A tyrosine on a helix of this nucleotidyltransferase domain-containing protein from Schaedlerella arabinosiphila marks one end of the binding site. From there the surface runs past several acidic side chains, along a loop rich in leucine and methionine, and onto a short strand.

The target sequence is: MDLPEPILAGLQAMGKEFDLNRIILFGSRARCTNGERSDMDLALYVKDTKQYYNILDYTEEMETLLMFDIVDLNGSAVSSDLLDEIRRDGVILYEKV

The starting binder, a 63-residue miniprotein with three helices, is: SKEIIEERKKIVFFLYSKSVRRAILNILEELIGEIEGKKAMKSYNRLMNKIGLILLEELEKAQ

Backbone model:
């Protein structure tokens, strides 16, 4: 996993702020095949669409120029290939106790 | 009408698809450089998030 420390702390605070069950890193950063400027690919369970946009806004408030790609695992657009990638490569960044 | 509202919510989600965001970022970076393009993209994303919330709120009122 290749993730800047301030971003990890911010994502853990986000998990607490939104009472998320967990935040899962996937994609090139989870595989450690990323470049320095690669996207942050995150999978999480969102309770509704309003929360989804509030989470997106939270990530834009973070002090980084990295783009966040947020996948809602409760959403209908999650392909089986994407689920297989997350199962294979996923790294839990935050999990509610 | 519930199916129509759910279909319209999917259109709002499409506006934030990874491919659309990436295309806009590529254009911005080409026009004003990588750093300024990413800064502009953050402002664009914040605007679109707020528009998305407004649109969803209006759709909920239509129920």
């Amino acid at each position: 996993m290749d993730l800047p420390e301030p971003i990890l702390a911010g994502l853990q605070a986000m998990g607490k702020e939104f009472d998320l069950n967990r935040i899962i890193l996937f994609g090139s950063r989870a595989r450690c095949t990323n470049g320095e400027r690669s996207d942050m690919d995150l999978a999480l369970y969102v309770k509704d669409t309003k929360q989804y946009y509030n989470i997106l806004d939270y990530t834009e408030e973070m002090e980084t120029l990295l783009m966040f790609d947020i996948v809602d695992l409760n959403g209908s657009a999650v392909s089986s290939d994407l689920l297989d990638e997350i199962r294979r490569d996923g790294v839990i960044l935050y999990e509610k106790v | 009408s519930k199916e129509i509202i759910e279909e319209r919510k999917k259109i709002v989600f499409f506006l934030y698809s990874k491919s659309v965001r990436r295309a806009i970022l590529n254009i911005l970076e080409e026009l004003i450089g990588e750093i300024e393009g990413k800064k502009a993209m953050k402002s664009y994303n914040r605007l679109m998030n707020k528009i998305g919330l407004i649109l969803l709120e209006e759709l909920e009122k239509a129920q």

Every structure and effect on binding here is a model's prediction, presumably a reasonable guess but never a measurement. All substitutions are in the binder, and each design is built on and compared with the best design so far.

## Design 1: K38R, K42L and G52K

These positions lie on binder helix 3. K38 rests on target L65, near the like charge of R37. K42 forms a salt bridge with target E60 and hydrogen bonds to the backbone of E60 and T64, while G52 grazes target Y53.

The combination underperforms in silico, and the model cannot place it with confidence. Leucine cannot make lysine's polar contacts, which may matter, but any of the substitutions could be responsible.

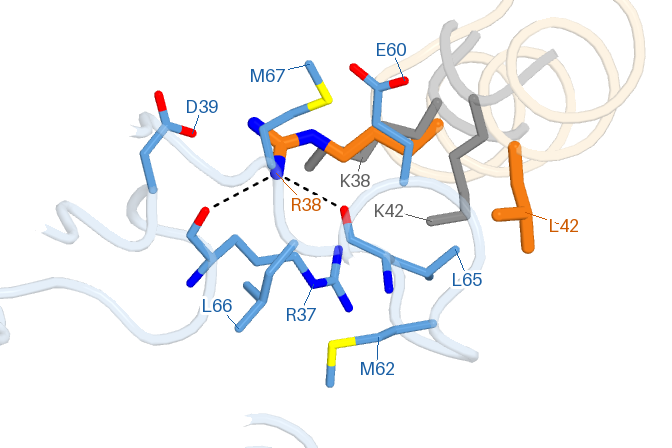
K42L and K38R near target R37, E60 and L65, with old side chains in gray, new ones in orange and target residues in blue. Throughout, dashed lines are the polar contacts of just the one model drawn; the text goes by what most predictions agree on, which may be fewer bonds.

## Design 2: K9L

Binder K9, on helix 1, has no consistent contact with the target. Leucine here is expected to help, and this becomes the best design so far.

L9 finds no lasting partner either. Elsewhere, binder R46 gains a hydrogen bond to the backbone of target E60, while some packing on target L65 and K50 is lost. The benefit may be indirect, perhaps through a steadier helix.

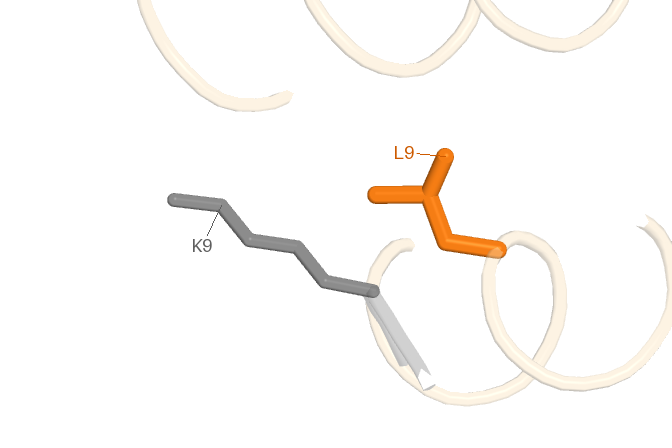
K9L, with no target residue close enough to draw.

## Design 3: Y16W, R21V and E34K

Binder Y16 lies against target L56. R21, on helix 2, touches target M67, hydrogen bonds to the F68 backbone and pairs with D69. Binder E34 forms a salt bridge with target R37.

The result is a far poorer predicted binder, with no dependable docking position. Valine cannot replace arginine's polar reach, lysine brings positive charge toward target R37, and tryptophan adds bulk, though their effects cannot be separated.

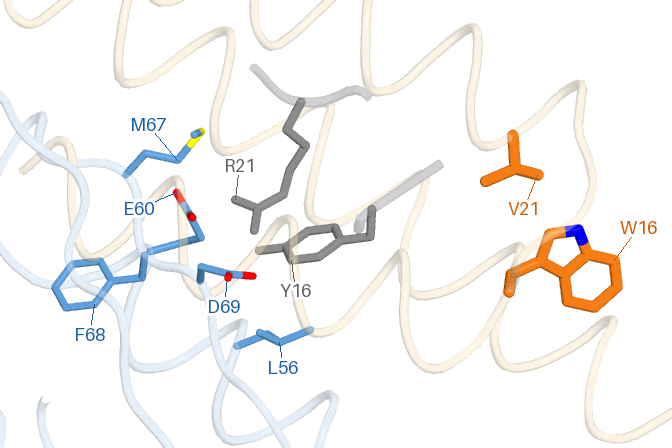
R21V and Y16W laid onto the earlier design's pose, near target L56, M67, F68 and D69.

## Design 4: K38L

Binder K38 leans on L65 in the target loop. Swapping it for leucine leaves predicted binding about the same, so lysine stays. L38 keeps that contact, suggesting that lysine's carbon chain already does the same job.

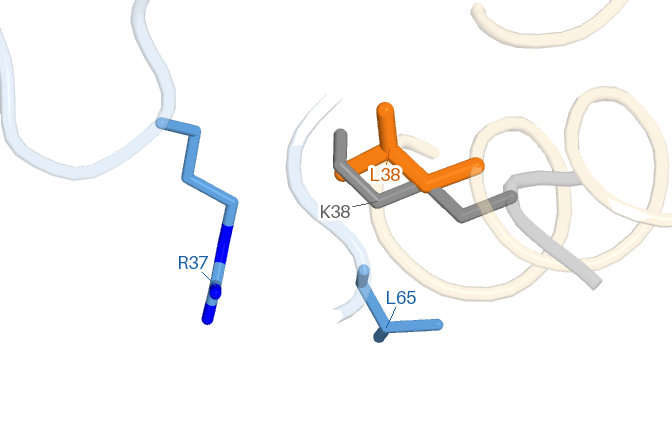
K38L beside target R37 and L65.

## Design 5: K38W

The same lysine against target L65 now becomes tryptophan. This is expected to hurt, and no reliable arrangement of the complex emerges. Since leucine is tolerated, the trouble is probably the large, rigid ring more than the lost charge.

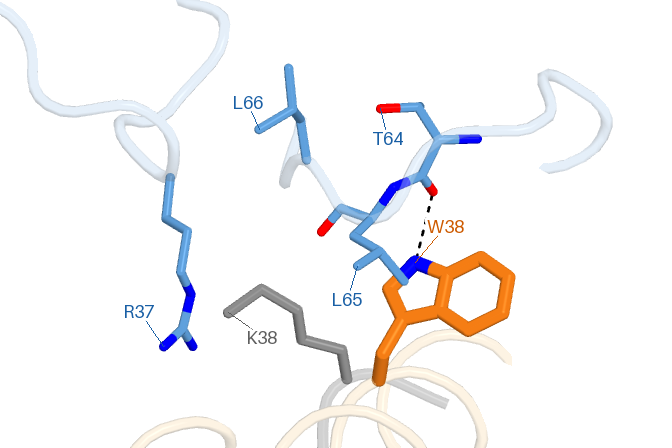
K38W with target R37, T64, L65 and L66.

## Design 6: F13I

On helix 1, binder F13 only brushes target Y52 and Y53. Isoleucine performs about equally in silico and is not kept. It lightly touches target Y53, while binder V12 loses its packing there. Such a marginal phenylalanine may have little to lose.

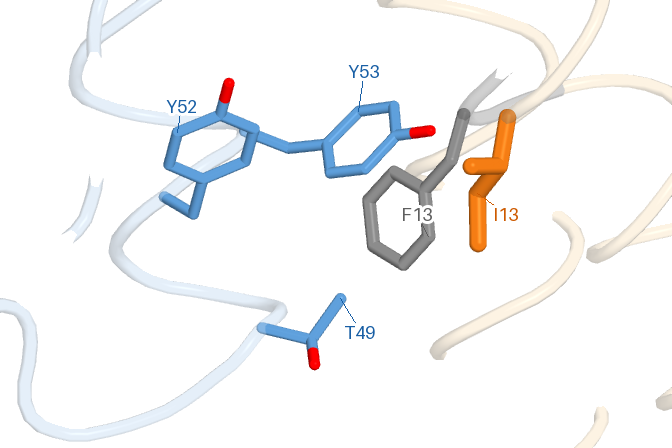
F13I near target T49, Y52 and Y53.

## Design 7: F13Q, Y16F and E60P

Binder F13 skims target Y52 and Y53, and binder Y16 rests on target L56. The binder's own E60, near the end of helix 3, just reaches target K50.

Together the substitutions are expected to make little difference, and none is carried forward. Q13 grazes target T49 and Y53, F16 sits against target Y53 and L56, and P60 has no regular contact. The ring at 16 may matter more than its hydroxyl, and proline is probably tolerable this close to the chain's end.

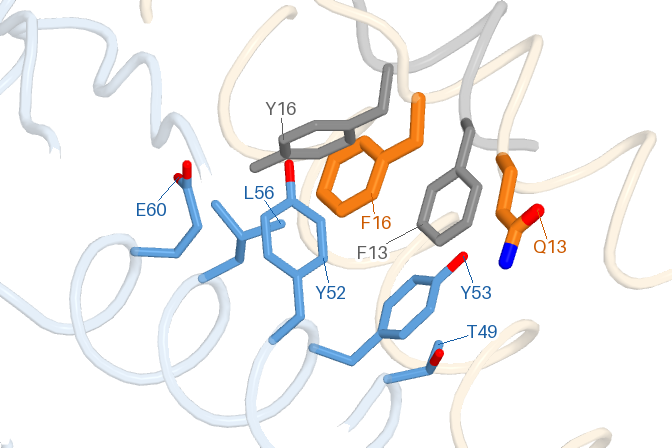
Y16F and F13Q near target T49, Y52, Y53 and L56.

## Design 8: F13Y

This adds a hydroxyl to binder F13, at the fringe of target Y52 and Y53. Predicted binding is essentially unchanged, and phenylalanine remains. Y13 makes no persistent contact and binder V12 again leaves target Y53, consistent with a forgiving edge of the interface.

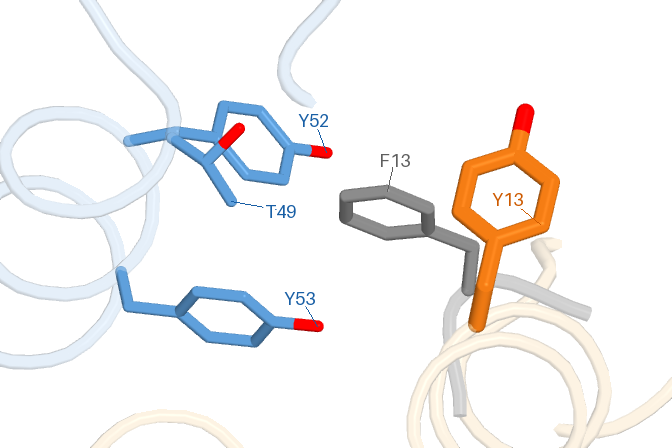
F13Y with target T49, Y52 and Y53.

## Design 9: K18R

Binder K18, on helix 2, forms a salt bridge with target D41 and lies against D69. Arginine is a comparable predicted binder and is not adopted. It pairs with both aspartates, so an added salt bridge need not bring a gain, perhaps because charged groups must shed water to meet.

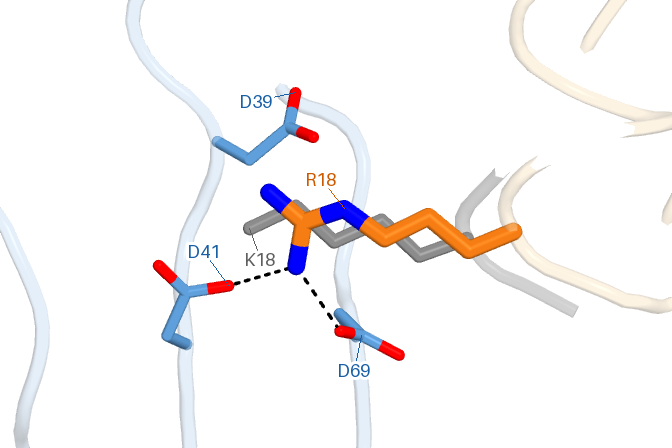
K18R facing target D39, D41 and D69.

## Design 10: E34D

Binder E34 lies along target R37 and pairs with its charge. Shortening it to aspartate is neutral in silico, so glutamate stays. D34 preserves the packing and the salt bridge, probably because the flexible arginine can meet either acid.

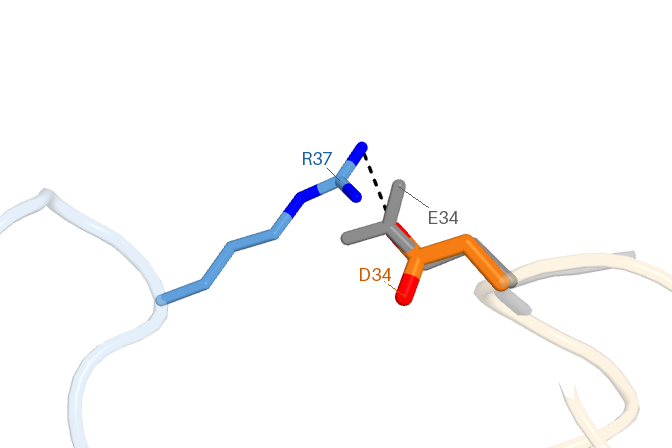
E34D beside target R37.

## Design 11: L9V, K18L and K38R

Binder L9 has no regular target partner, K18 engages target D41 and D69, and K38 rests on target L65. This set outperforms the best design so far in silico, and all of it is carried forward.

V9 still makes no lasting contact. L18 touches target D69 but loses the salt bridge, while R38 keeps its hold on target L65 and adds a hydrogen bond to that residue's backbone. Binder R22 also settles against target M67. The new hydrogen bond is a plausible contributor, but K38R is not tested alone.

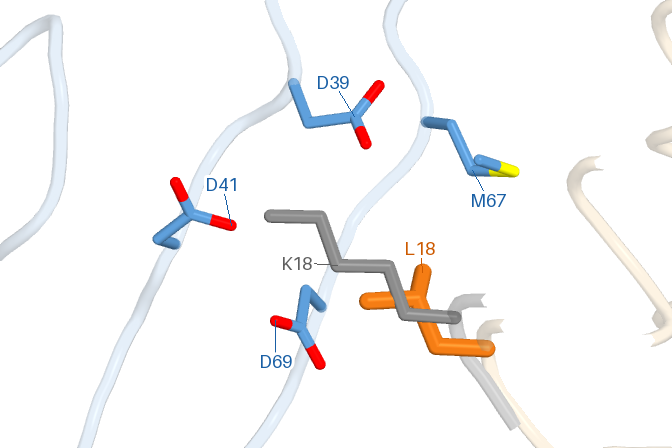
K18L among target D39, D41, M67 and D69.

## Design 12: L18K

Binder L18, lying against target D69, returns to lysine. The reversal gives a better predicted binder and is kept.

K18 forms salt bridges with target D41 and D69, although binder L25 loses contact with target M67. This acidic patch appears to prefer a polar partner, which suggests that the previous gain came from L9V, K38R or both.

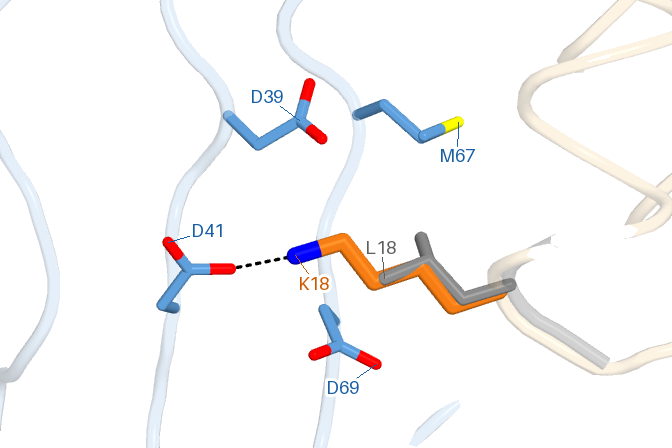
L18K with target D39, D41, M67 and D69.

## Design 13: G52R

Binder G52 has no side chain and makes only glancing contact with target Y53. Arginine here is expected to hurt greatly.

R52 presses on the tyrosine, but far away binder K18 loses its salt bridge to target D41, and binder R21 its hydrogen bond to the target F68 backbone. Glycine may allow a close approach, with anything bulkier shifting the whole binder.

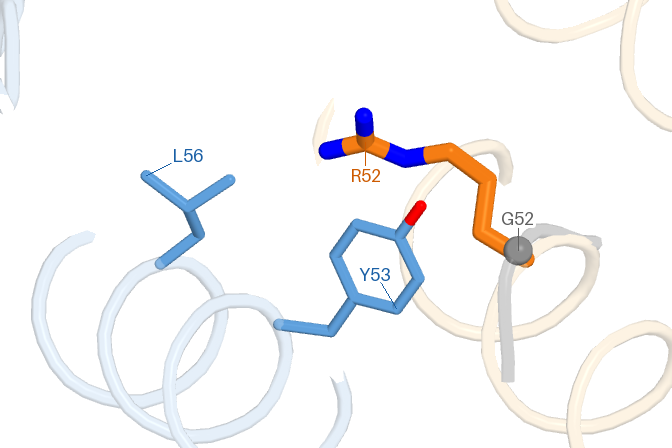
G52R near target Y53 and L56.

## Design 14: K42E

Binder K42 pairs with target E60 and donates hydrogen bonds to the backbone of E60 and T64. Reversing its charge makes a much poorer predicted binder.

E42 loses those interactions and puts a negative charge beside target E60. Backbone carbonyls next to an acid seem to call for a positively charged donor.

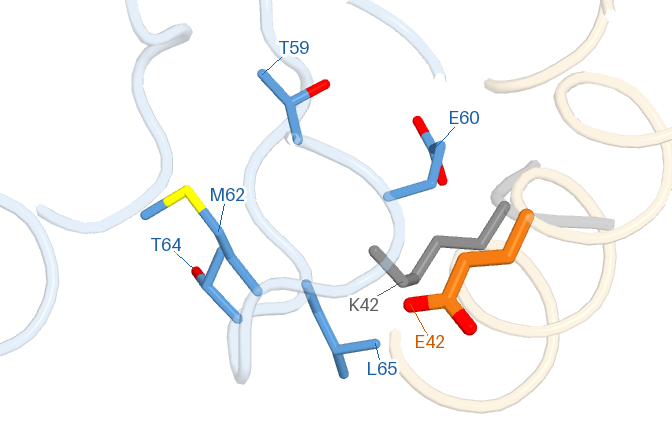
K42E near target E60, M62, T64 and L65.

## Design 15: L56Q

The binder's L56, late in helix 3, nestles against target T49, K50 and Y53. Glutamine underperforms in silico.

Q56 still reaches target T49 and Y53 but not K50, and binder N49 loses its packing and backbone hydrogen bond with target Y53. A polar amide is probably less suited than leucine to covering this patch.

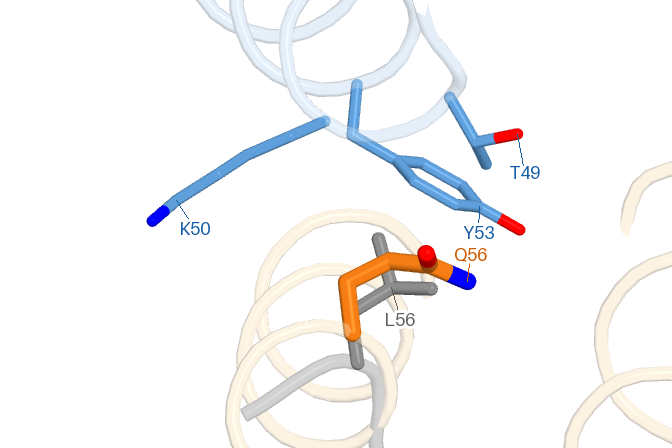
L56Q against target T49, K50 and Y53.

## Design 16: K18H

Binder K18, salt-bridged to target D41 and D69, becomes histidine. The substitution is expected to help, making this the best design so far.

H18 gives up the salt bridges, hydrogen bonds to target D39 and fits against M67 and D69. Binder R21 and L25 gain contact with target M67 as R22 loses it, and binder F13 meets target Y53. Histidine may suit this mixed surface by combining a polar bond, which leucine lacks, with methionine packing that lysine and arginine do not show.

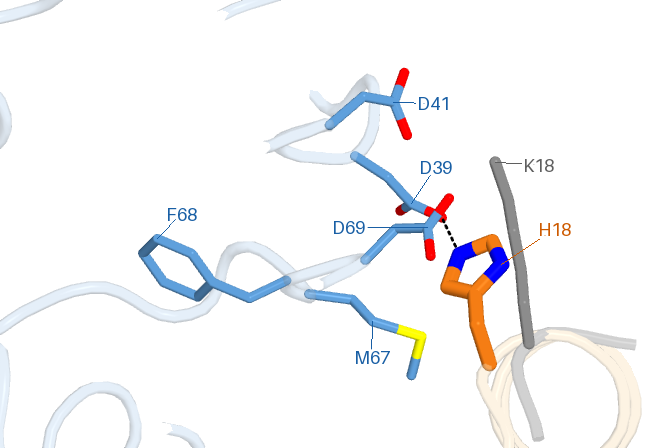
K18H among target D39, D41, M67, F68 and D69.

## Design 17: K42R, N45S and N49K

These residues line one face of binder helix 3. K42 holds target E60 and T64, and N45 hydrogen bonds to target E60. N49 touches target Y53 and D57 and bonds to the Y53 backbone.

The design underperforms badly in silico, leaving its placement on the target uncertain. This polar network may depend on exact side-chain lengths, though no single substitution can be blamed.

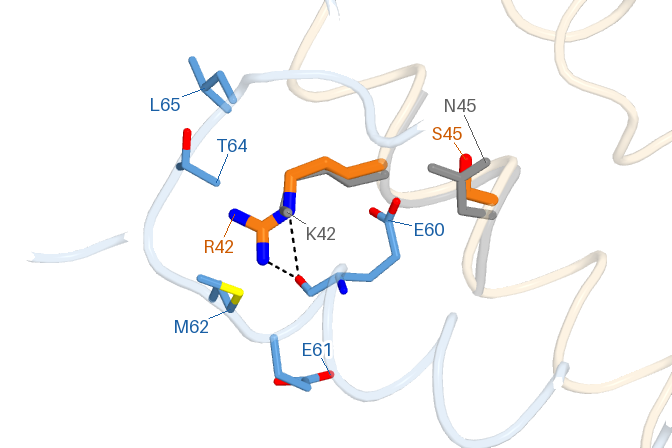
K42R and N45S near target E60, E61, T64 and L65.

## Design 18: H18K, R46K and L53S

Binder H18 contacts target D39, M67 and D69. R46 skims target E60 and E61, and L53 lies on target K50 and Y53. Changing them together is expected to hurt.

K18 regains its salt bridges and K46 forms one with target E61, but S53 hardly reaches target Y53, and binder F13 and Y16 lose their packing on that ring. Lysine at 18 has already ranked below histidine, and the smaller, polar serine may add to the cost.

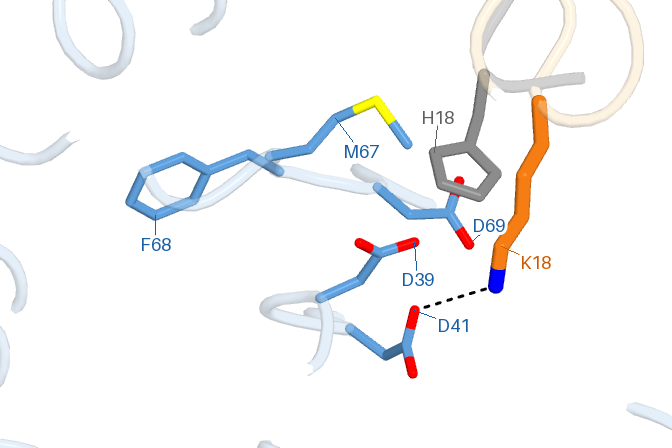
H18K with target D39, D41, M67, F68 and D69.

## Design 19: G52P

Binder G52, just touching target Y53, becomes proline. This is a far poorer predicted binder.

P52 sits against the tyrosine, while binder Y16 loses target Y53 and L56, and binder N49 loses its hydrogen bond to the target Y53 backbone. As with arginine, crowding is a likely cause, and proline may also bend the helix.

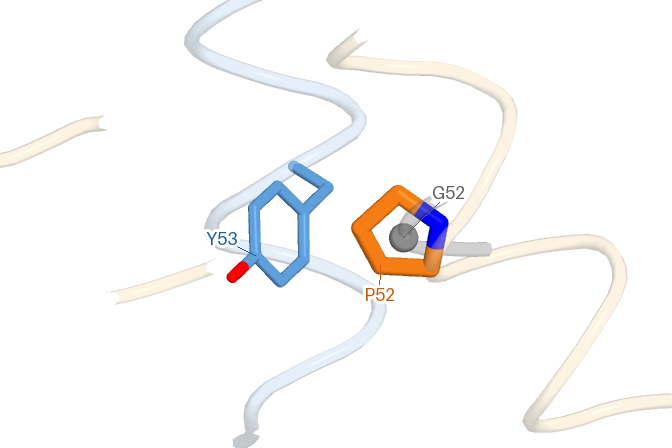
G52P beside target Y53.

## What this target wants

The best overall is design 16, a far better predicted binder than the start, with a confidently modelled interface. It carries K9V, K18H and K38R: SKEIIEERVKIVFFLYSHSVRRAILNILEELIGEIEGRKAMKSYNRLMNKIGLILLEELEKAQ

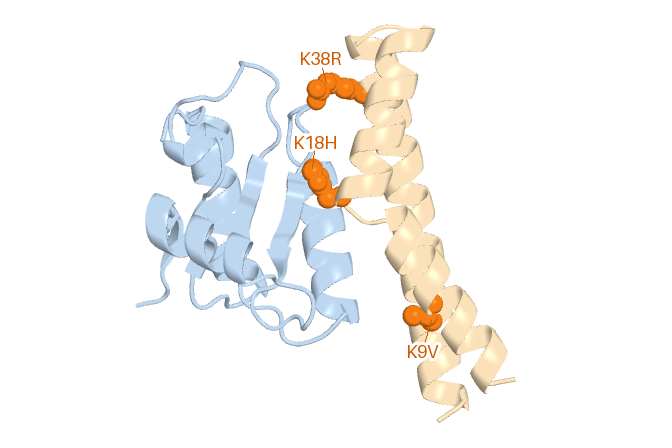
The whole final complex, with the target in pale blue, the binder in pale orange and the side chains of K9V, K18H and K38R as orange spheres.

Around target Y53, the predictions favor nonpolar cover from binder L53, L56 and an aromatic residue at 16, with glycine at 52 leaving room. Along the middle of the site they favor hydrogen-bond donors: binder K42 for target E60 and the nearby backbone, N45 for target E60, and N49 for the target Y53 backbone.

At the target's loops and strand, the preferred binder has histidine at 18, R21 reaching the target F68 backbone, R22 pairing with target D39, and L25 and M41 covering target M67. Either acid at binder position 34 suits target R37, and arginine at 38 fits against target L65. Binder position 13 is tolerant, while position 9 appears to matter without direct contact.

The predictions argue against arginine or proline at binder position 52, negative charge at 42, tryptophan at 38, leucine at 18 and glutamine at 56. Extra salt bridges alone are no assurance of better predicted binding.